# Mutating a minibinder against ScpB

The target is the bacterial SMC-Scp complex subunit ScpB.

Target sequence: MKREEYLYAIESILFVSVKPVSIDKIASIIGLDKRSILELLSELENNLKETGINLAFEKNKVRMIPNAKYRRFFEKFIKKKKITLSKNLIEVIGLILKKKRTKDEIDKIRGVNSARVINELLKLGYIEKEFFEGKIYYKVTDKFIETLPEDIRENLESKLFKL

Starting binder sequence: SKRLVKMLQLMDDKELILMLQLYQFFKFERNGYLTEEQEKDKKEVIKELKKREKKMPKEMRIKLKKMYKN

The predicted pose of the binder on its target:
Amino acid sequence: MKREEYLYAIESILFVSVKPVSIDKIASIIGLDKRSILELLSELENNLKETGINLAFEKNKVRMIPNAKYRRFFEKFIKKKKITLSKNLIEVIGLILKKKRTKDEIDKIRGVNSARVINELLKLGYIEKEFFEGKIYYKVTDKFIETLPEDIRENLESKLFKL
Amino acid sequence: SKRLVKMLQLMDDKELILMLQLYQFFKFERNGYLTEEQEKDKKEVIKELKKREKKMPKEMRIKLKKMYKN
Repeated sequence: MKREEYLYAIESILFVSVKPVSIDKIASIIGLDKRSILELLSELENNLKETGINLAFEKNKVRMIPNAKYRRFFEKFIKKKKITLSKNLIEVIGLILKKKRTKDEIDKIRGVNSARVINELLKLGYIEKEFFEGKIYYKVTDKFIETLPEDIRENLESKLFKL
Repeated sequence: SKRLVKMLQLMDDKELILMLQLYQFFKFERNGYLTEEQEKDKKEVIKELKKREKKMPKEMRIKLKKMYKN
């Protein structure tokens, strides 16, 4: 591999990472010694110096951070929580996004027990219980809906998609 | 998987469209990447929607084609 390709690989790792990444882990994944990774990180840091993205180092870890020079522009976005859901969580959300459903209905459509997924979604505050006509239904919370982009929210309310 | 395919067949058109949009949203939140498993599942949603396209209005078919690209 060319040196530049190692640099781009490291950049990609840092770009997708939600937490600081161990330099030792980067070395293991890339297949280079730690000294070589540190040299590549120093070069990447220099390349990013005048951009909107910088590197932050803490002990044996590194991550991308926004350039503090532009804090007034991105500060409002810092408070917004990013959502990453596993396959099973996406399935349940997809089934109840349009309308509330009981656990039995969810399990029947999914073909598997949903208790663990439902409990995880409850814990995250993305769904909530609703008692209706003697049954427990699950529906998405306003908290979760507020995290969705405008086009999804519009489709939930659109007459074109209402059946 | 066969389980997922059966699940998708039981969902109505609006639910499938919303599920496709959820995958697109999560791709955006992950800086343009879904996991390999999520891409595979998204493909299955698209397959089911394509089977249903002939019963959909022309406007919806055009919108879906655009959504399939993302």

Every structure here, and every gain, loss or tie, is estimated by computation rather than measured.

## Helix 1 and its neighbours

Trial 1 mutates the binder's arginine 3 to tryptophan and aspartate 41 to tyrosine. Predicted binding is much weaker than for the starting design, which remains the incumbent, or best design so far. Arg3, in helix 1, forms a salt bridge with the target's Glu91, hydrogen-bonds to the backbone of Arg110 and packs against Arg110 and Val112. Asp41, in helix 3, pairs with the target's Lys87. Both also lie near target residues of their own charge. Two bulky aromatics cannot supply these salt bridges, but the variant has no reliable bound model, and the loss cannot be assigned to either mutation.

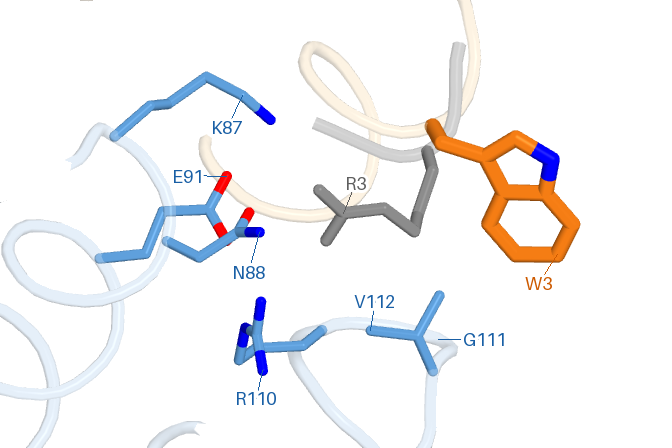
Arginine 3 to tryptophan, with the old side chain in gray, the new one in orange and target residues, including Glu91, Arg110 and Val112, in blue. Each close-up shows one of several predicted models, with close polar atoms joined by dashes; the text follows the consensus of the predictions, so the two can differ.

Trial 2 changes leucine 10 to phenylalanine and glutamine 21 to lysine. The modelled interaction gets weaker, and both are dropped. In helix 1, Phe10 rests on the target's Ile109 just as leucine does. In helix 2, Lys21 keeps the contact with the target's Ile152, reaches Leu163 and forms a salt bridge with Asp151, but loses glutamine's hydrogen bond to Asn155. An exposed salt bridge may be a poor trade for that bond, though the larger residue at 10 could also be responsible.

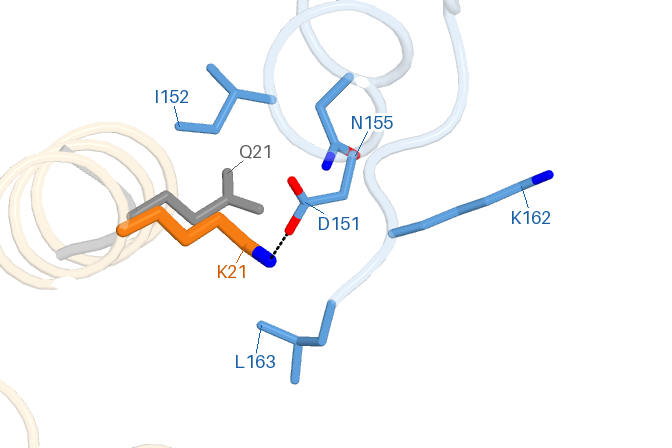
Glutamine 21 to lysine, with the target's Asp151, Ile152, Asn155 and Leu163.

Trial 3 takes methionine 7 to tyrosine. Predicted binding is far weaker, so methionine stays. From helix 1, Met7 fits among the target's Glu91, Leu95, Ile109 and Arg110. With tyrosine, the complex cannot be modelled with confidence. A flexible, unbranched side chain probably adapts to this space in a way that a rigid ring with a polar tip cannot.

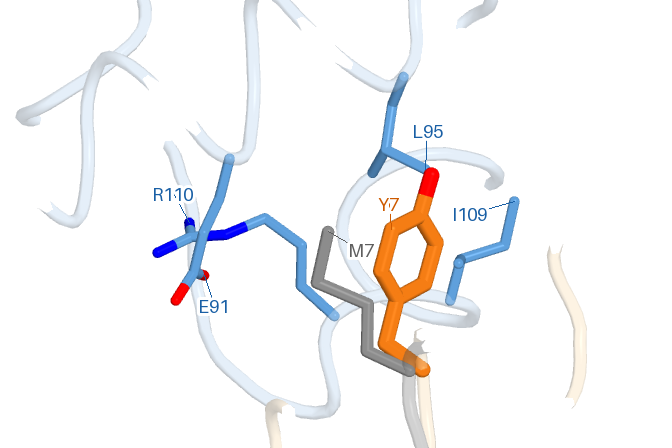
Methionine 7 to tyrosine, overlaid on the earlier design's pose, with the target's Glu91, Leu95, Ile109 and Arg110.

## Helices 2 and 3

Trial 4 combines glutamate 15 to glutamine with phenylalanine 25 to leucine, both in helix 2. The modelled interaction gets much weaker, and neither is kept. Glu15 lies against the target's Lys98 and forms a salt bridge with Arg101, whereas neutral glutamine only grazes them. Phe25 covers the target's Leu148 and Pro149, but leucine reaches only Pro149. The binder's Leu22 also loses the target's Leu97. Lost charge pairing and thinner hydrophobic packing could each contribute.

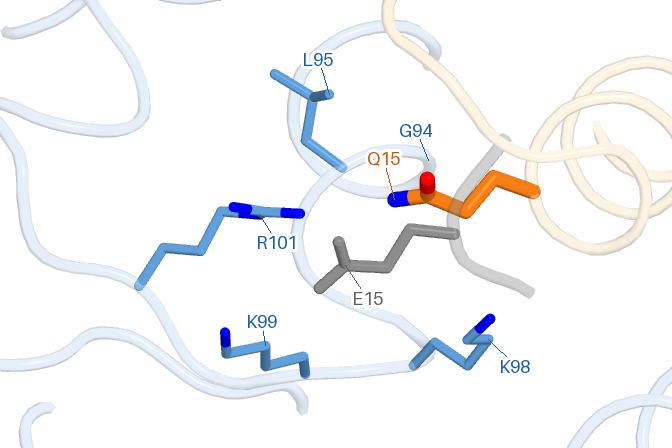
Glutamate 15 to glutamine, with the target's Gly94, Leu95, Lys98 and Arg101.

In trial 5, glutamate 37 becomes leucine. Predicted binding is about the same, and the incumbent stands. Glu37, in helix 3, touches the target's Lys87 without forming a salt bridge, while leucine makes no lasting contact. That touch seems to be worth little.

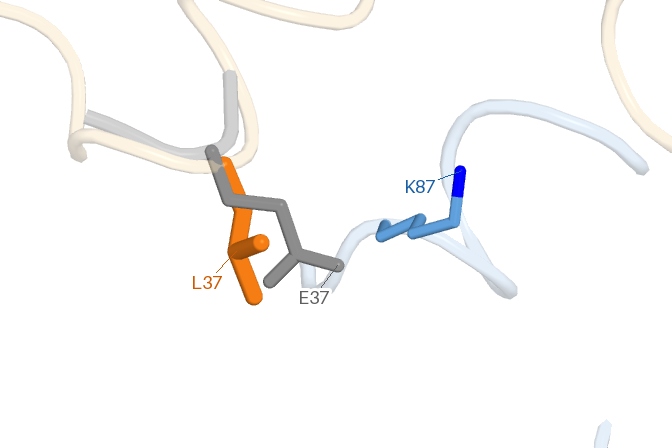
Glutamate 37 to leucine, beside the target's Lys87.

Trial 6 mutates phenylalanine 26 to histidine. The modelled interaction hardly changes, so the mutation is not adopted. Phe26, in helix 2, packs against the target's Ile83, Leu85 and Ile90. Histidine gives up both isoleucines, but touches Thr84 and Leu85 and hydrogen-bonds to the Leu85 backbone. The binder's Asn31 also picks up the target's Val16. These gains may offset the lost packing, or the phenyl ring may contribute little to begin with.

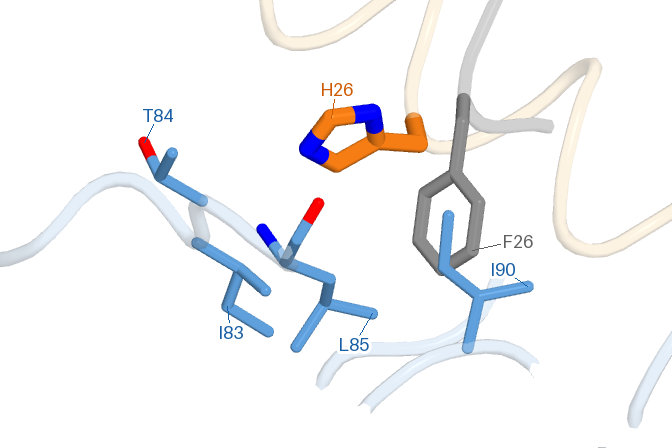
Phenylalanine 26 to histidine, with the target's Ile83, Thr84, Leu85 and Ile90.

Trial 7 changes glutamate 37 to glutamine. Predicted binding stays level, and glutamate remains. The amide is similar in size but uncharged, and only brushes the target's Lys87. Negative charge here appears dispensable, even next to a lysine.

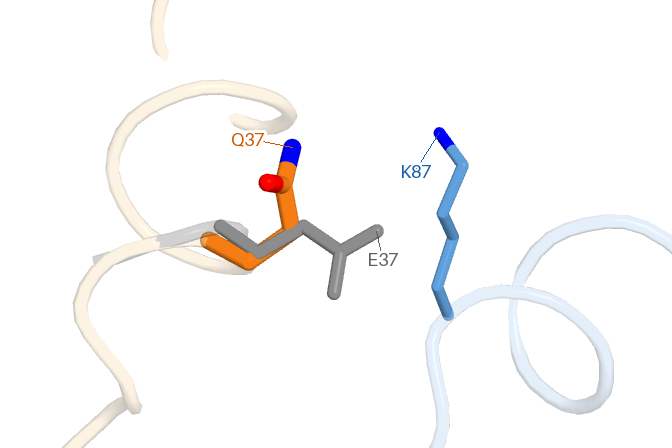
Glutamate 37 to glutamine, beside the target's Lys87.

Trial 8 turns glutamate 15 into arginine. The result is much weaker predicted binding, and the mutation is discarded. No dependable pose emerges, so the new contacts are uncertain. However, the mutation removes the salt bridge to the target's Arg101 and puts a positive charge where Arg101 and Lys98 would be expected to repel it. Together with trial 4, this suggests that the basic patch favors an acidic partner.

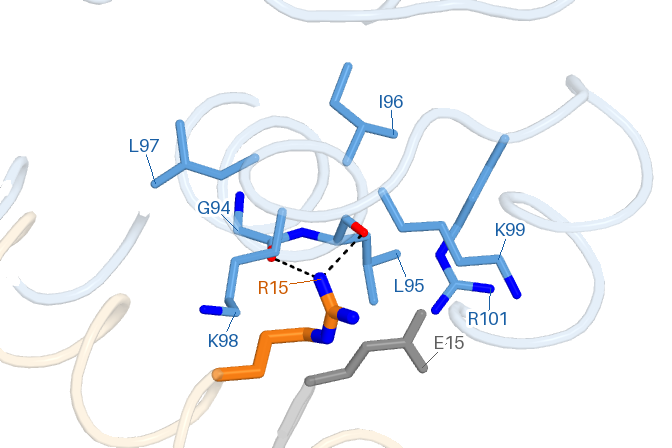
Glutamate 15 to arginine, with target residues including Leu95, Lys98 and Arg101.

Trial 9 shortens glutamate 37 to aspartate. There is no real change in the modelled interaction, and the incumbent holds. Aspartate keeps the charge but has no persistent contact with the target's Lys87. With hydrophobic, neutral polar and shorter acidic replacements all tolerated, position 37 looks peripheral.

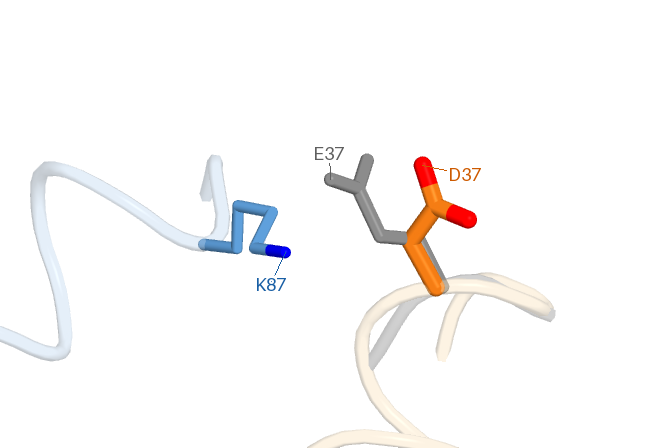
Glutamate 37 to aspartate, beside the target's Lys87, with the old binder overlaid on the new pose.

Trial 10 mutates aspartate 41 to alanine. Predicted binding is stronger, and this variant becomes the incumbent. Aspartate pairs with the target's Lys87 but also sits near the negatively charged Glu91. Alanine simply packs against Lys87. Three other binder residues gain target contacts: Met19 with Gly94, Gln38 with Ile90 and Leu64 with Leu163. A small neutral side chain may relieve repulsion and let the binder settle closer, outweighing the lost salt bridge. Tyrosine also removed the charge in trial 1, but it is much larger and came with a second mutation.

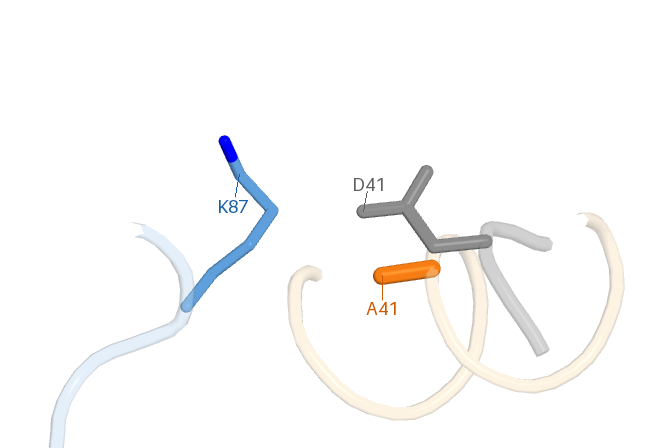
Aspartate 41 to alanine, beside the target's Lys87.

## The connecting loop, the helix 2 face and helix 4

Trial 11 pairs methionine 19 to phenylalanine with arginine 30 to lysine. The modelled interaction gets weaker, and both are set aside. Met19, in helix 2, lies against the target's Glu91 and Gly94, and phenylalanine adds Ile90. In the loop after that helix, Lys30 loses arginine's hydrogen bond to the target's Thr84. The surrounding packing shifts too: the binder's Leu22 trades the target's Leu97 for Ile93, Leu18 gains Lys98, and Met67 loses Leu163. The ring may nudge helix 2 out of place, although the two mutations are not separated here.

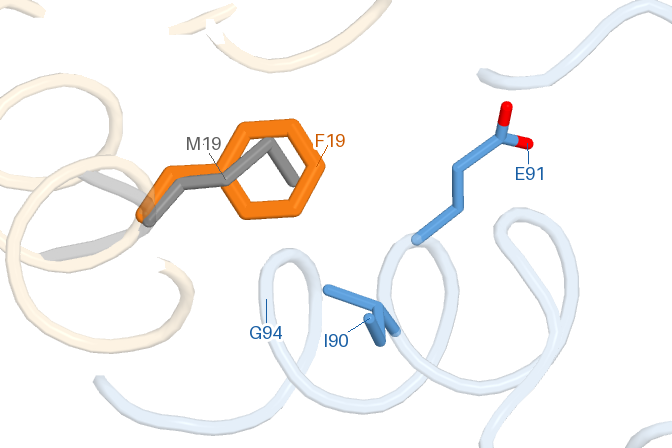
Methionine 19 to phenylalanine, with the target's Ile90, Glu91 and Gly94 and the old binder overlaid on the new pose.

Trial 12 changes arginine 30 to asparagine. The modelled interaction gets stronger, making this the incumbent, with Ala41 and Asn30. Like lysine, asparagine loses the hydrogen bond to the target's Thr84 and makes no stable contact in its place, so the contacts do not explain the gain. That bond is evidently not required, which makes its loss a less likely cause of the result in trial 11.

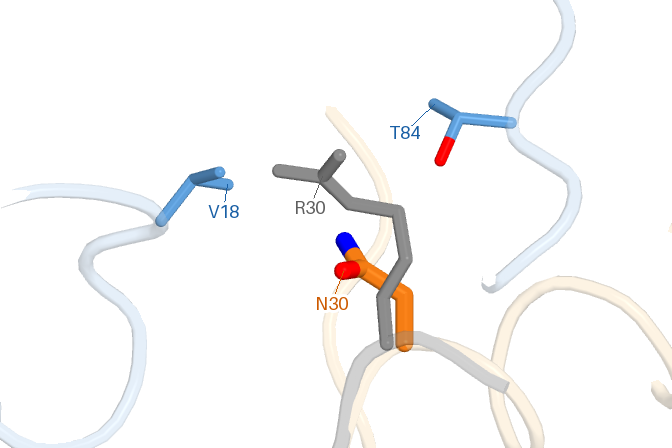
Arginine 30 to asparagine, with the target's Val18 and Thr84.

In trial 13, lysine 63 becomes leucine. Predicted binding is essentially unchanged, and lysine is retained. Lys63, in helix 4, touches the target's Leu160. Leucine, though more hydrophobic, finds no consistent partner, while the binder's Leu18 gains the target's Phe161. Position 63 seems to contribute little directly.

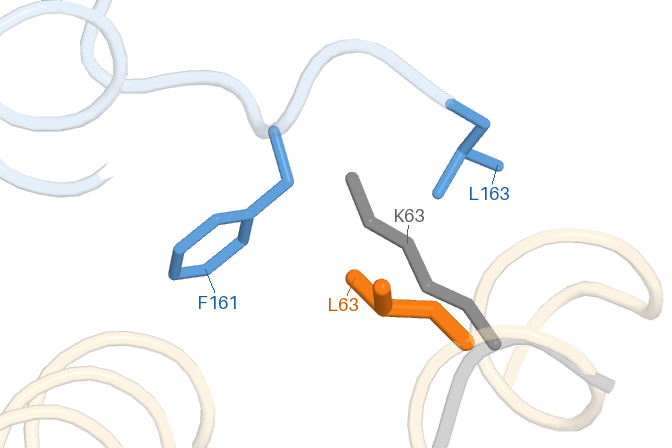
Lysine 63 to leucine, with the target's Phe161 and Leu163 and the old binder overlaid on the new pose.

Trial 14 mutates leucine 18 to lysine and phenylalanine 25 to leucine. Predicted binding is much weaker, and neither is carried forward. Leu18, in helix 2, nestles against the target's Leu97, Asn155 and Leu156, of which lysine keeps only Leu97. Leu25 leaves the target's Leu148 and Pro149 for Ile152. Along the same helix, Lys14 loses the target's Lys98, Gln21 its hydrogen bond to Asn155, and Leu22 its contact with Leu97. Placing a charge on this largely hydrophobic surface is probably costly. Leu25 also appears in the much weaker variant of trial 4, but neither trial isolates it.

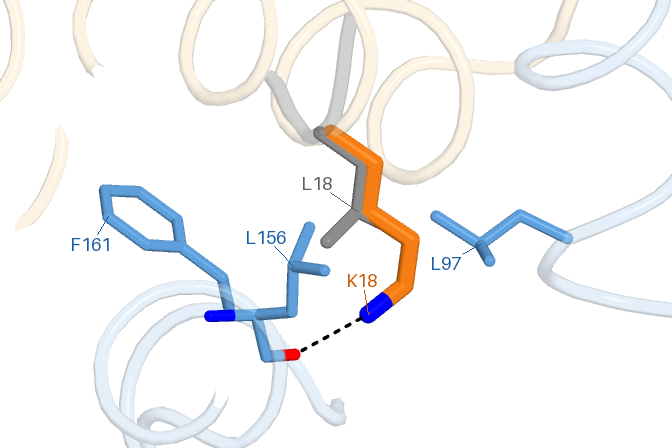
Leucine 18 to lysine, with the target's Leu97, Leu156 and Phe161 and the old binder overlaid on the new pose.

Trial 15 takes tyrosine 33 to isoleucine. The modelled interaction stays much as it was, as does the incumbent. In that design the loop residue Tyr33 has no regular contact with the target. Isoleucine reaches the target's Val16, and the binder's Met60 gains Leu163, but these additions are apparently too small to matter.

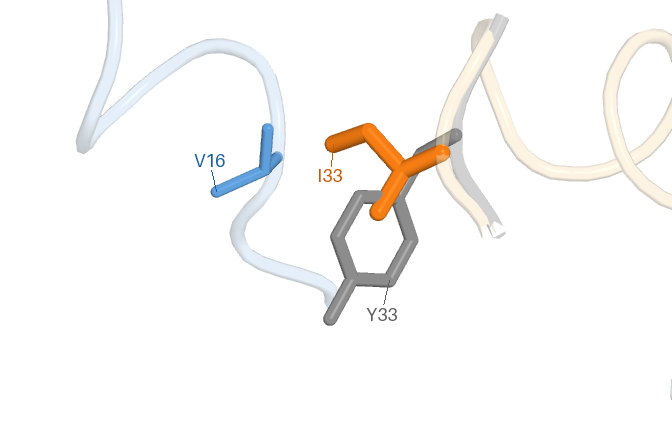
Tyrosine 33 to isoleucine, beside the target's Val16.

Trial 16 combines phenylalanine 26 to alanine with asparagine 31 to phenylalanine. Predicted binding is stronger, and both enter the incumbent. Phe26 contacts the target's Ile83, Leu85, Ile90 and Phe144, whereas alanine keeps only Leu85. In the loop, Asn31 touches the target's Phe15, and phenylalanine covers both Phe15 and Val16. The binder's Met19 and Leu22 gain the target's Ile90, and Phe25 gains Leu85. Removing one ring may let helix 2 pack more closely while the new ring covers a hydrophobic patch, but neither mutation can be credited alone.

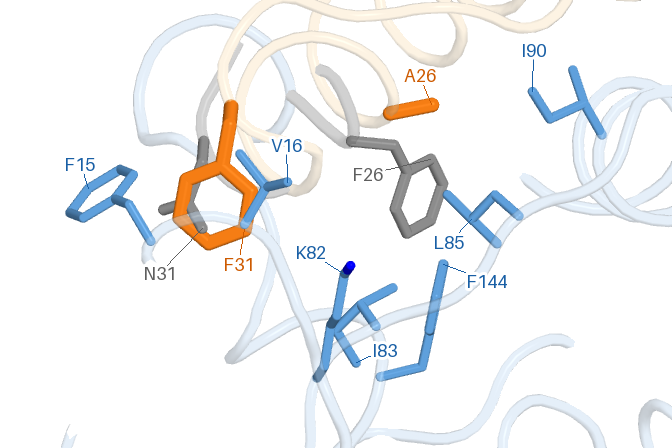
Phenylalanine 26 to alanine and asparagine 31 to phenylalanine, with target residues including Phe15, Val16, Ile83, Leu85 and Ile90.

## The interface as a whole

The best design carries Ala26, Asn30, Phe31 and Ala41. Its predicted binding is much stronger than that of the starting design, and its interface is modelled with confidence.

Final binder sequence: SKRLVKMLQLMDDKELILMLQLYQFAKFENFGYLTEEQEKAKKEVIKELKKREKKMPKEMRIKLKKMYKN

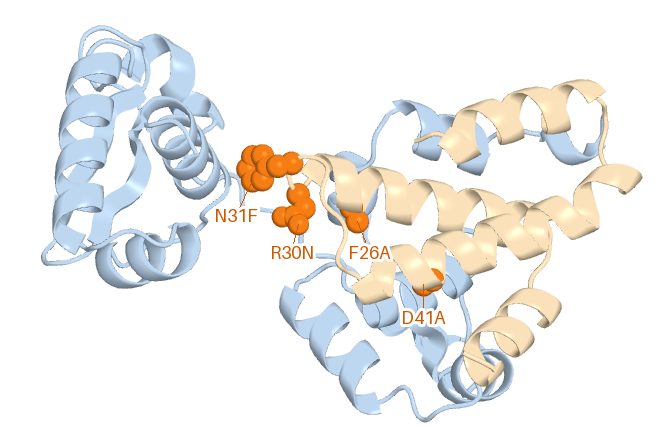
The final complex, with the target in pale blue, the binder in pale orange and side chains that differ from the start as orange spheres.

The predictions favor a hydrophobic face on binder helix 2. Leu18, Met19, Leu22 and Phe25 cover a target surface that includes Ile90, Ile93, Leu97, Leu148 and Leu156, with Gln21 hydrogen-bonding to Asn155 alongside. In helix 1, flexible Met7 fits against the target's Leu95 and Ile109. The charges to keep are Glu15, opposite the target's Lys98 and Arg101, and probably Arg3, opposite Glu91.

The models also favor alanine at binder position 41, asparagine at 30, and alanine at 26 together with phenylalanine at 31. Positions 33, 37 and 63 tolerate the replacements tried. The clearest things to avoid are tyrosine at 7 and a positive charge at 15. Lysine at 18 or 21, leucine at 25 and aromatic rings at 3, 10, 19 or 41 are also suspect, though each is tested only alongside another mutation.